The binder covered a surface of adenine phosphoribosyltransferase formed by the exposed N-terminal strand, a neighbouring helix rich in charged and polar side chains, and a hydrophobic patch near the C-terminus.

The target sequence was: MIFDEFSIKTLIRPVPDFPRPGVIFRDITPLFQSPKALRMVADSFIQRYVEADFTHIGALDARGFLVGSILAYELNKPLVLFRKQGKLPADVLSQAYCTEYGEAHLEIHADSLCEGDSVLLFDDLIATGGTLLAAAQLVRRMRASIHEAAAIIDLPELGGSQKLQDIGIPTFTLTAFELSDR

The starting design, a 72-residue minibinder, was: MEDFNNMTLEELVEFAKKRAKETKLPFFTIVVEEKDGKPAKYLNVRIERDPKTGELTVRIFLRVLGGPMVRV

Co-folded model of the target and the binder:
């Protein structure tokens, strides 16, 4: 059997009108319910990054933690967690970003990165890019750099991947959906 | 002819290289299913195309189920 981008698409469940009318949520939980699919998804990132020279994997709250932790384990890289406000203990740096419901905050431990560190940012999907952009700002405020922003899914018509590229952050995803896709 | 269980590693690598030249995708995996007490094998193929020269770079990484990923 050959496993590729189209194989991944068959395992992503479209959920119309979730969380609200007019949105098609791309549910990745079927990927996690298949050990074979989870292995293939993880290995698709591992094979890309096994020879890369970045220093850290930064995983975004909460769905980015799932595959992000597998990558950190397999690639032998420190795992840095970006969490919603109030979730991390100890000293944090905070970055505000806009949602459709108002202002939200993303946090990272103040001691997690040093100047000259290079971070692979990881989330389950890139939609509007709000949380990934906030994570990138936190990394840069700590005088570290972003190697790439990676996710399973891109939703390019929502603009997040383009916004990341506009500020010098390359993106990589295993698949993409357009608004016309069902 | 695409019975991966009956291919040697060398034959699988050559199949992977040929497919890498034919596809526009940046990656794929050849899955050799578990059979007759032999563990599943995964050939992970990374495909990079230089945007200026069109030069194709193919990297192949073998994982036998339960083992490390090894460049081949």
């Amino acid at each position: 059997m050959i496993f590729d981008e189209f194989s991944i698409k068959t395992l992503i469940r479209p959920v119309p009108d979730f969380p609200r009318p007019g949105v098609i949520f791309r549910d990745i939980t079927p990927l996690f319910q298949s050990p074979k699919a989870l292995r293939m998804v993880a290995d698709s990132f591992i094979q890309r990054y096994v020879e890369a020279d970045f220093t850290h994997i930064g995983a975004l709250d909460a769905r980015g933690f799932l595959v992000g932790s597998i990558l950190a384990y397999e690639l032998n890289k420190p795992l840095v967690l970006f969490r919603k406000q109030g979730k991390l203990p100890a000293d944090v740096l905070s970055q505000a970003y806009c949602t459709e419901y108002g202002e939200a905050h993303l946090e990272i431990h103040a001691d997690s990165l040093c100047e000259g560190d290079s971070v692979l940012l990881f989330d389950d999907l890139i939609a509007t890019g709000g949380t990934l952009l906030a994570a990138a700002q936190l990394v840069r405020r700590m005088r570290a750099s972003i190697h790439e922003a990676a996710a399973i899914i891109d939703l390019p018509e929502l603009g997040g991947s383009q916004k990341l590229q506009d500020i010098g952050i390359p993106t990589f995803t295993l698949t993409a959906f357009e608004l016309s896709d069902r | 002819m695409e019975d991966f269980n009956n291919m040697t590693l060398e034959e699988l690598v050559e199949f992977a290289k040929k497919r890498a030249k034919e596809t526009k995708l940046p990656f794929f995996t050849i899955v050799v299913e578990e059979k007759d007490g032999k563990p599943a094998k995964y050939l992970n193929v990374r495909i990079e195309r230089d945007p200026k020269t069109g030069e194709l770079t193919v990297r192949i990484f073998l994982r036998v189920l339960g083992g490390p990923m090894v460049r081949v």

The binder's first strand paired with target Met1 and Phe3 through backbone hydrogen bonds, while its other strands lay across the target helix bearing Arg39, Asp43 and Gln47. Each mutant was made from, and compared with, the best design so far, termed the parent sequence. All structures, and all judgements of stronger or weaker binding, were computed rather than measured.

## Mutant 1: R63H and L65Y

Binder Arg63, on the third strand, formed salt bridges with target Asp43 and Glu74, and Leu65, in the following loop, rested against target Arg39. After R63H and L65Y, the binder showed a large loss in predicted affinity. It could not be placed reliably on the target. Histidine, being shorter and mostly neutral, probably could not sustain the salt bridges, although the substitutions were not tested separately.

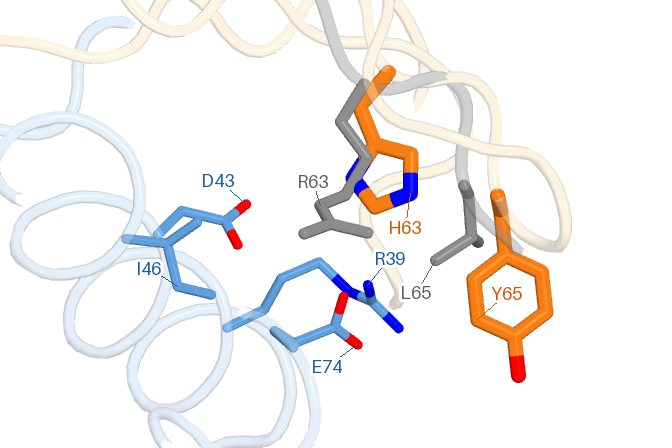
R63H and L65Y near target Arg39, Asp43 and Glu74, with old side chains in gray, new ones in orange and target residues in blue. Each close-up shows one of several predicted models, with close polar atoms joined by dashes; the text goes by what most predictions agree on, which may be fewer bonds.

## Mutant 2: F27K

Binder Phe27, on the first strand, lay against target Ile8, Ser44, Phe172 and Leu174. The computed verdict on F27K was greatly reduced binding. No dependable model of the complex emerged, but burying a charged amine in this largely hydrophobic pocket would probably be costly.

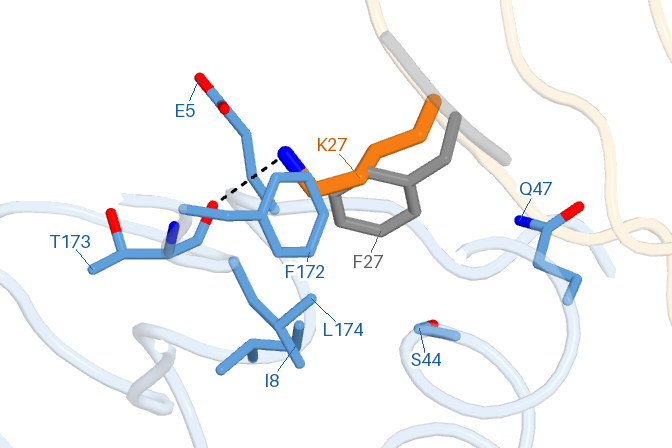
F27K among target Ile8, Ser44, Phe172 and Leu174.

## Mutant 3: F27W and L65F

These substitutions enlarged binder Phe27, in the same pocket, and binder Leu65, beside target Arg39. The mutant's predicted affinity increased, and it became the parent sequence. Trp27 kept the earlier contacts and also reached target Phe3, Asp4 and Glu5, whereas Phe65 simply remained against Arg39. Fuller occupation of the pocket by the indole ring was a plausible explanation, though this pair alone could not assign the credit.

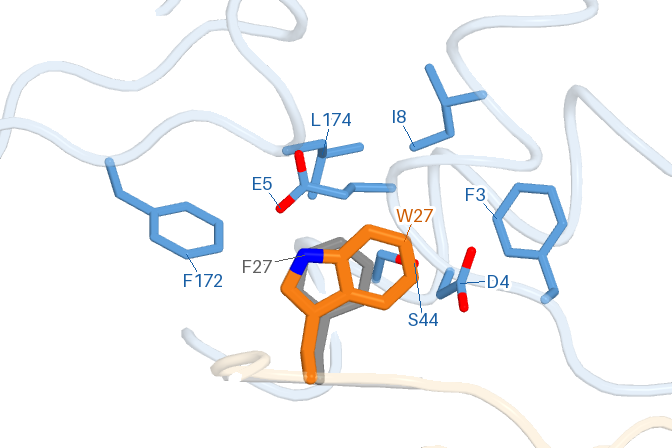
F27W with target Phe3, Asp4, Glu5, Ile8, Phe172 and Leu174.

## Mutant 4: I30A and F61Y

Binder Ile30, on the first strand, touched target Ile2, and Phe61, on the third, covered target Gln47, Val50 and Glu51. After I30A and F61Y, modelled affinity fell far below that of the parent sequence. Ala30 only grazed target Met1, while Tyr61 retained Gln47 and Val50 and hydrogen-bonded to Glu51. Lost hydrophobic bulk beside the paired strands may have outweighed the new bond, but the hydroxyl could also have been unfavourable.

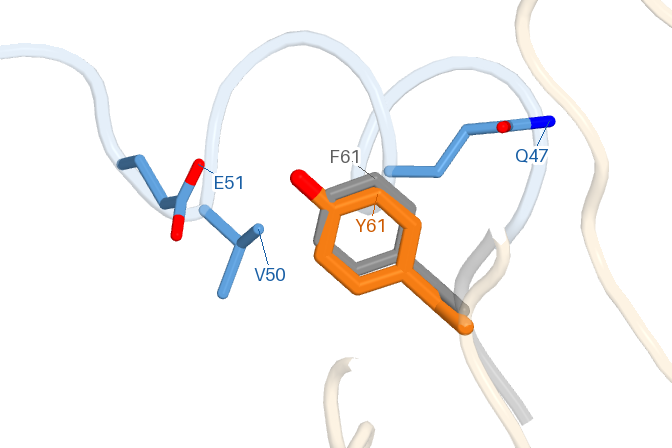
F61Y beside target Gln47, Val50 and Glu51.

## Mutant 5: W27F and T29R

W27F restored phenylalanine to the pocket, and T29R replaced the binder threonine whose backbone bonded to target Phe3. The prediction was much weaker binding, with no trustworthy placement of the binder. Because Phe27 had supported an interface in the starting design, a bulky, charged Arg29 may have compounded the reversion by disturbing the strand pairing.

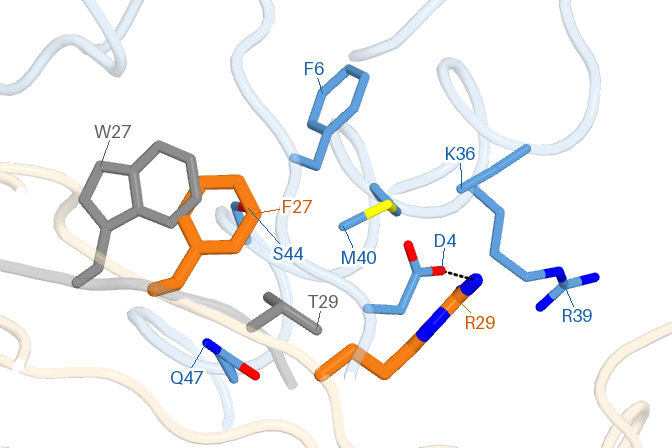
W27F and T29R near target Asp4, Arg39, Met40 and Ser44.

## Mutant 6: F28I

Binder Phe28, on the first strand, leaned on target Ile2. The F28I mutant's computed affinity decreased sharply. Ile28 made only glancing contact with target Ile2, Phe3 and Asp4, suggesting that hydrophobicity alone could not replace the reach and flat face of the ring.

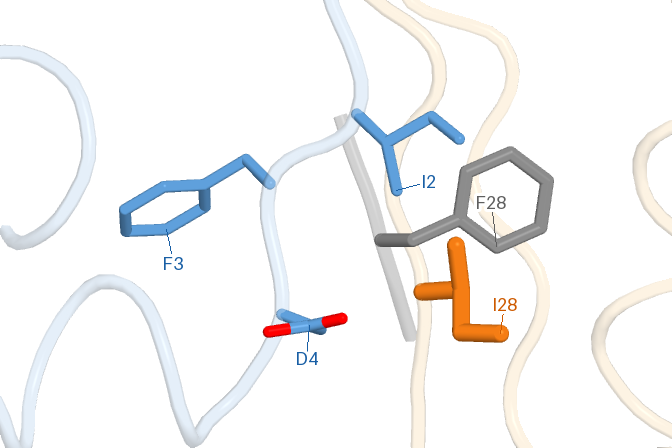
F28I alongside target Ile2, Phe3 and Asp4.

## Mutant 7: W27R and Y42F

Binder Trp27 filled the pocket, and Tyr42, on the second strand, contacted target Arg39 and Met40. W27R and Y42F brought a large loss in predicted affinity. Phe42 preserved the tyrosine's contacts, but Arg27 retained only target Phe172 and Leu174, adding a hydrogen bond to the latter's backbone. An underfilled pocket seemed the likelier cause, although neither substitution was isolated.

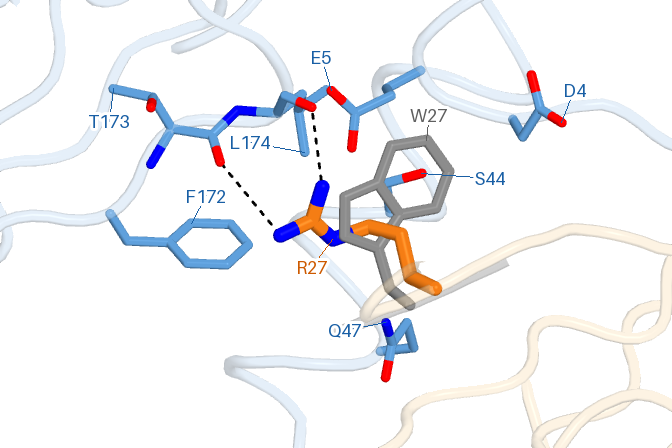
W27R near target Ser44, Phe172 and Leu174.

## Mutant 8: R63Q and R71L

Binder Arg63 paired with target Asp43 and Glu74, and Arg71, in the terminal loop, with target Glu51. The modelled verdict on R63Q and R71L was severely reduced binding. Gln63 scarcely reached Asp43, Leu71 had no lasting target contact, and binder Arg46 also lost its bridge to Glu51. This acidic region apparently needed positively charged partners.

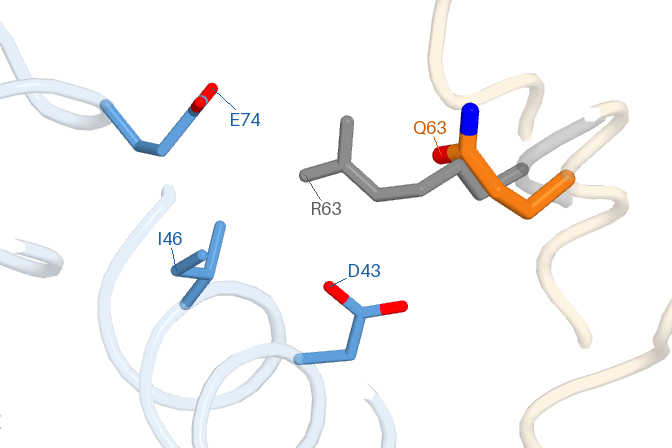
R63Q facing target Asp43, Ile46 and Glu74.

## Mutant 9: I30T

I30T altered the binder isoleucine that lay against target Ile2. Predicted affinity decreased steeply, and the binding geometry became uncertain. Threonine retains the branching that suits a strand but is smaller and more polar, so the result, like that of the mutant containing Ala30, suggested a need for nonpolar bulk here.

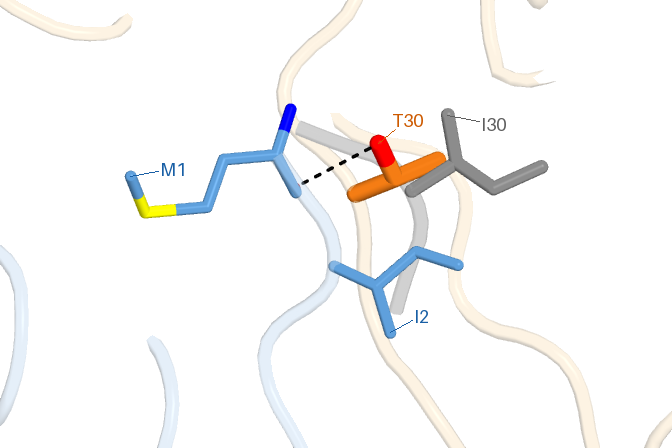
I30T next to target Met1 and Ile2.

## Mutant 10: L25F

Binder Leu25, in the loop preceding the first strand, touched target Asp4, Glu5 and Phe6. After L25F, the binder was expected to bind far less tightly than the parent sequence. Phe25 kept Glu5 but otherwise turned to target Leu174, Thr175 and Ala176. New salt bridges appeared elsewhere, yet binder Phe4 lost target Met1 and binder Glu33 lost target Lys36. The ring may have shifted the binder into a poorer overall fit.

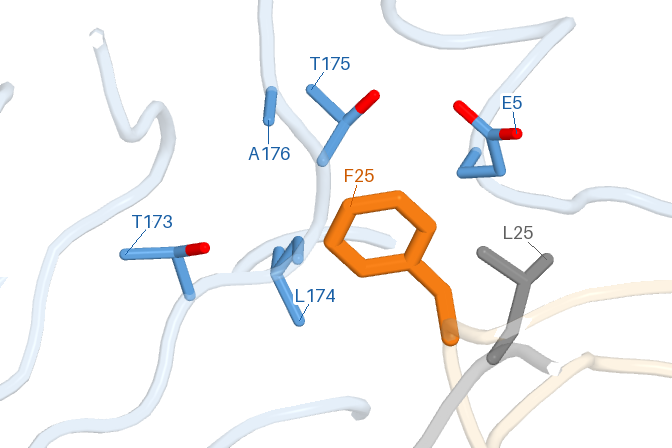
L25F near target Glu5, Leu174, Thr175 and Ala176, with the old binder superimposed on the new pose.

## Mutant 11: F65E

Binder Phe65 sat in a loop against target Arg39. The computed verdict on F65E was improved binding, and this mutant became the parent sequence. Glu65 only brushed Arg39 and formed no salt bridge, so direct contacts did not explain the gain. Longer-range attraction to the arginine, or better solvation of the loop, may have contributed.

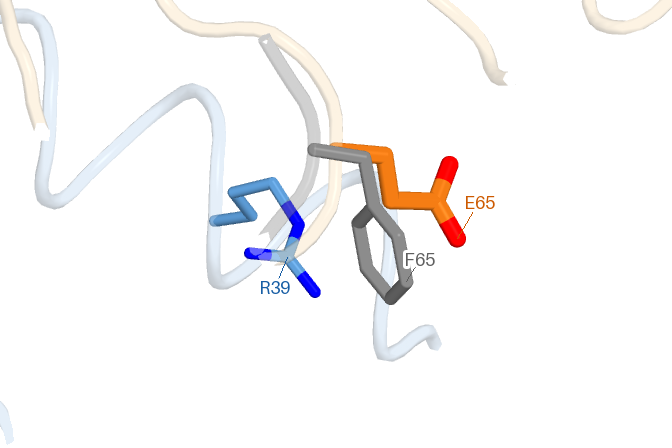
F65E beside target Arg39.

## Mutant 12: R46Q and F61L

Binder Arg46, on the second strand, touched target Gln47 and Arg48, bonded to the Gln47 backbone and bridged to Glu51. Binder Phe61 covered target Gln47, Val50 and Glu51. With R46Q and F61L, predicted affinity decreased. Gln46 stayed against Gln47 and Arg48 without the hydrogen bond or salt bridge, and Leu61 reached only Gln47. New hydrogen bonds from binder Asn44 and Arg59 to Gln47 perhaps compensated in part for the shorter side chains.

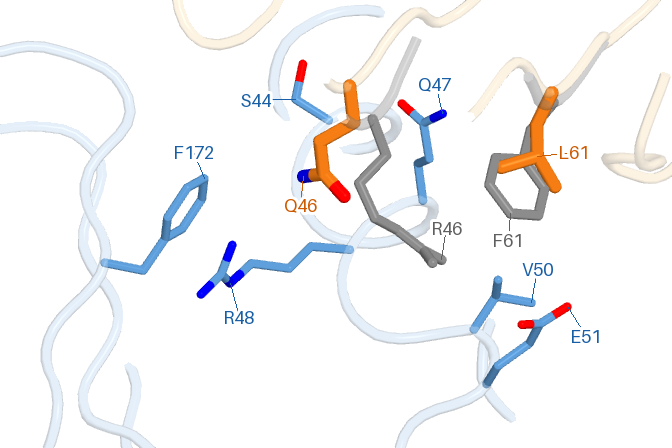
R46Q and F61L with target Gln47, Arg48, Val50 and Glu51.

## Mutant 13: I30Y and R63E

In this parent sequence, binder Ile30 lightly touched target Met1, while Arg63 still bridged to target Asp43 and Glu74. After I30Y and R63E, computed affinity dropped greatly, and no reliable arrangement of the complex was found. Glu63 would probably be repelled by the target's carboxylates, and Tyr30 may have been too large, but their effects could not be separated.

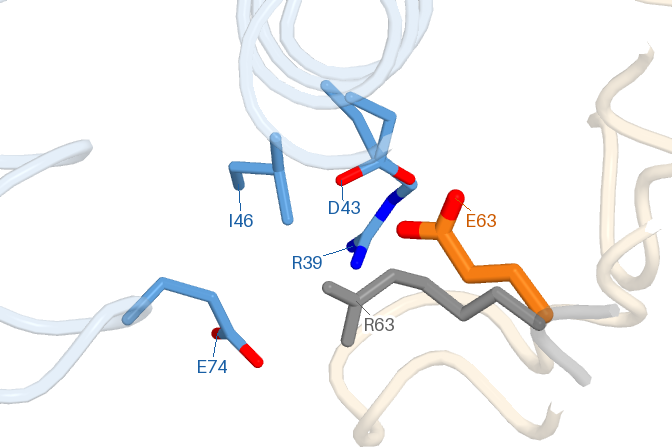
R63E near target Arg39, Asp43 and Glu74, with the mutant superimposed on the earlier design's pose.

## Mutant 14: W27R and R46F

These substitutions replaced the binder's pocket tryptophan and its second-strand arginine, a partner of target Glu51. The predicted result was greatly reduced binding. Arg27 contacted just target Met40 and Leu174, while Phe46 lay on target Ser44 and Gln47 with no salt bridge. Each side chain appeared mismatched, with a charge facing hydrophobic surface and a ring where an acid needed a partner.

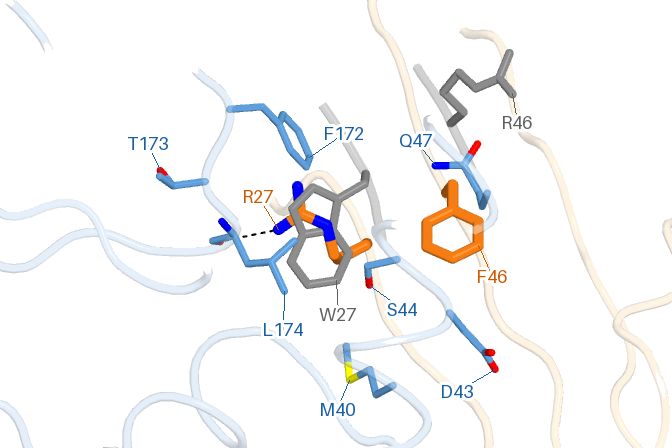
W27R and R46F among target Met40, Ser44, Gln47 and Leu174.

## Mutant 15: W27Q and F61L

W27Q and F61L removed the binder's aromatic rings from the pocket and from the surface around target Val50. The mutant's modelled affinity decreased greatly. Gln27 merely skimmed the pocket, Leu61 again reached only target Gln47, and binder Arg46 lost its salt bridge. Since F61L had also appeared in the milder Mutant 12, poor filling of the pocket probably accounted for part of this larger loss.

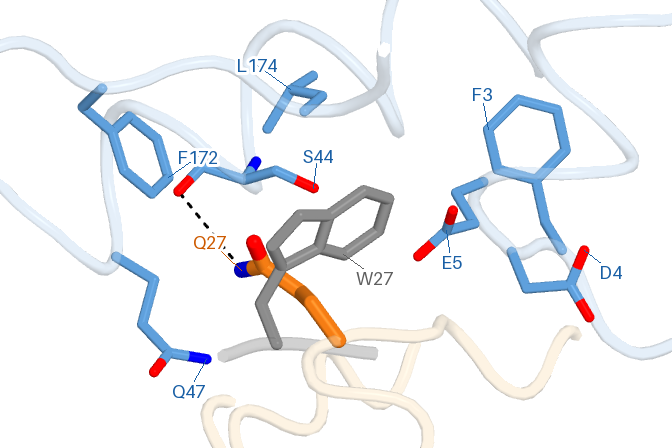
W27Q with target Asp4, Ser44, Phe172 and Leu174.

## Mutant 16: G66Y

Binder Gly66, a loop residue, made no persistent contact with the target. After G66Y, the binder showed a large loss in expected affinity. Tyr66 found no partner either, and distant interactions disappeared, including the bridge from binder Arg46 to target Glu51. Local contacts offered no explanation, but glycine may have allowed a turn that tyrosine could not readily adopt.

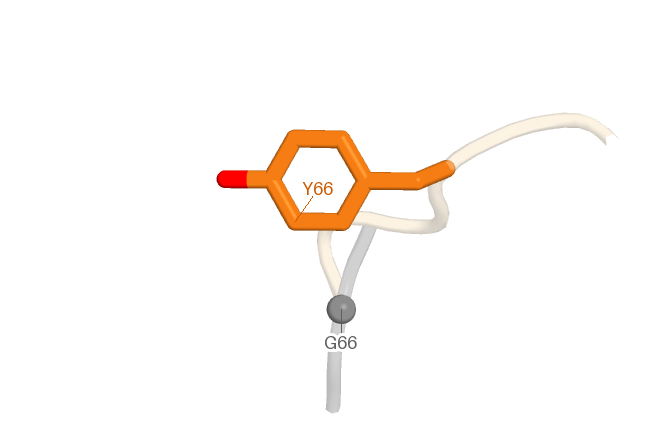
G66Y, with the old binder superimposed on the new pose and no target residue near enough to be drawn.

## Mutant 17: W27Y

Binder Trp27 spanned target Phe3, Asp4, Glu5, Ile8, Ser44, Phe172 and Leu174. The computed verdict on W27Y was reduced binding. Tyr27 hydrogen-bonded to the backbones of Glu5 and Leu174 but lost Phe3, Ile8 and Phe172. This single substitution suggested that hydrophobic coverage was worth more here than added polar bonds.

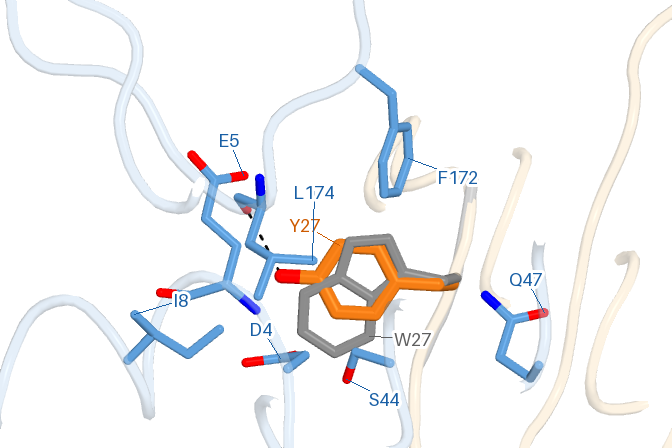
W27Y among target Glu5, Ile8, Phe172 and Leu174.

## Mutant 18: V31I

Binder Val31, on the first strand, rested on target Met1 and shared a backbone hydrogen bond with it. The V31I mutant's predicted affinity decreased sharply. Ile31 kept these interactions and added target Ile2, Phe3 and Met40, while binder Phe4 lost Met1. The contacts did not readily explain so large a loss, although the extra carbon may have crowded an already snug site.

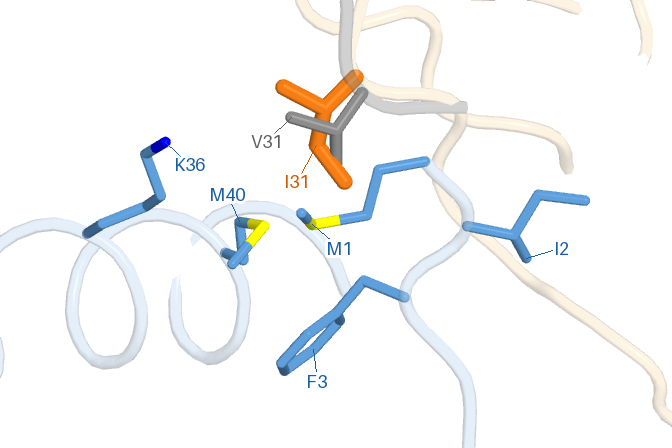
V31I beside target Met1, Ile2, Phe3 and Met40.

## The final design

Mutant 11, carrying F27W and L65E relative to the start, was the best design overall and was predicted to bind far better than the starting design.

Its sequence was: MEDFNNMTLEELVEFAKKRAKETKLPWFTIVVEEKDGKPAKYLNVRIERDPKTGELTVRIFLRVEGGPMVRV

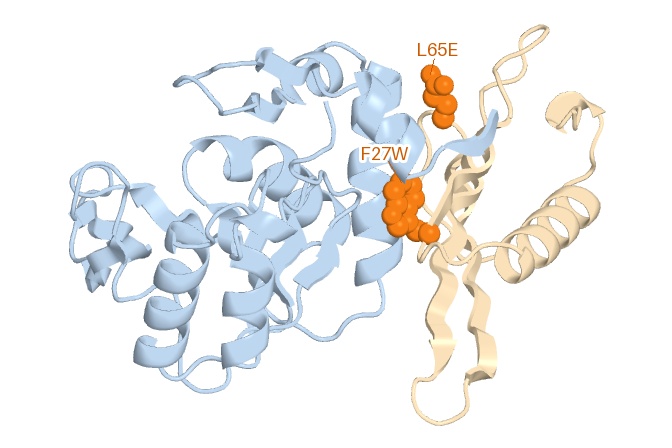
The final complex, with the target in pale blue, the binder in pale orange and the side chains that differ from the start as orange spheres.

The predictions favoured a binder that paired with the target's N-terminal strand through Thr29 and Val31, supported by closely fitted hydrophobic side chains at Leu25, Phe28 and Ile30. Tryptophan was the preferred residue at binder position 27, where it filled the pocket lined by target Phe3, Ile8, Phe172 and Leu174. Across the helical face, the favoured arrangement placed binder Arg63 against target Asp43 and Glu74, binder Arg46 and Arg71 against target Glu51, and binder Phe61 over target Gln47 and Val50, although these positions were only varied in double mutants. In the binder's nearby loop, glutamate was preferred at position 65 and glycine at 66.

The predictions disfavoured charged or smaller polar residues in the pocket, removal of the arginines facing the target's acids, and even modest changes in size along the paired strand. Additional contacts or hydrogen bonds did not by themselves signal stronger predicted binding.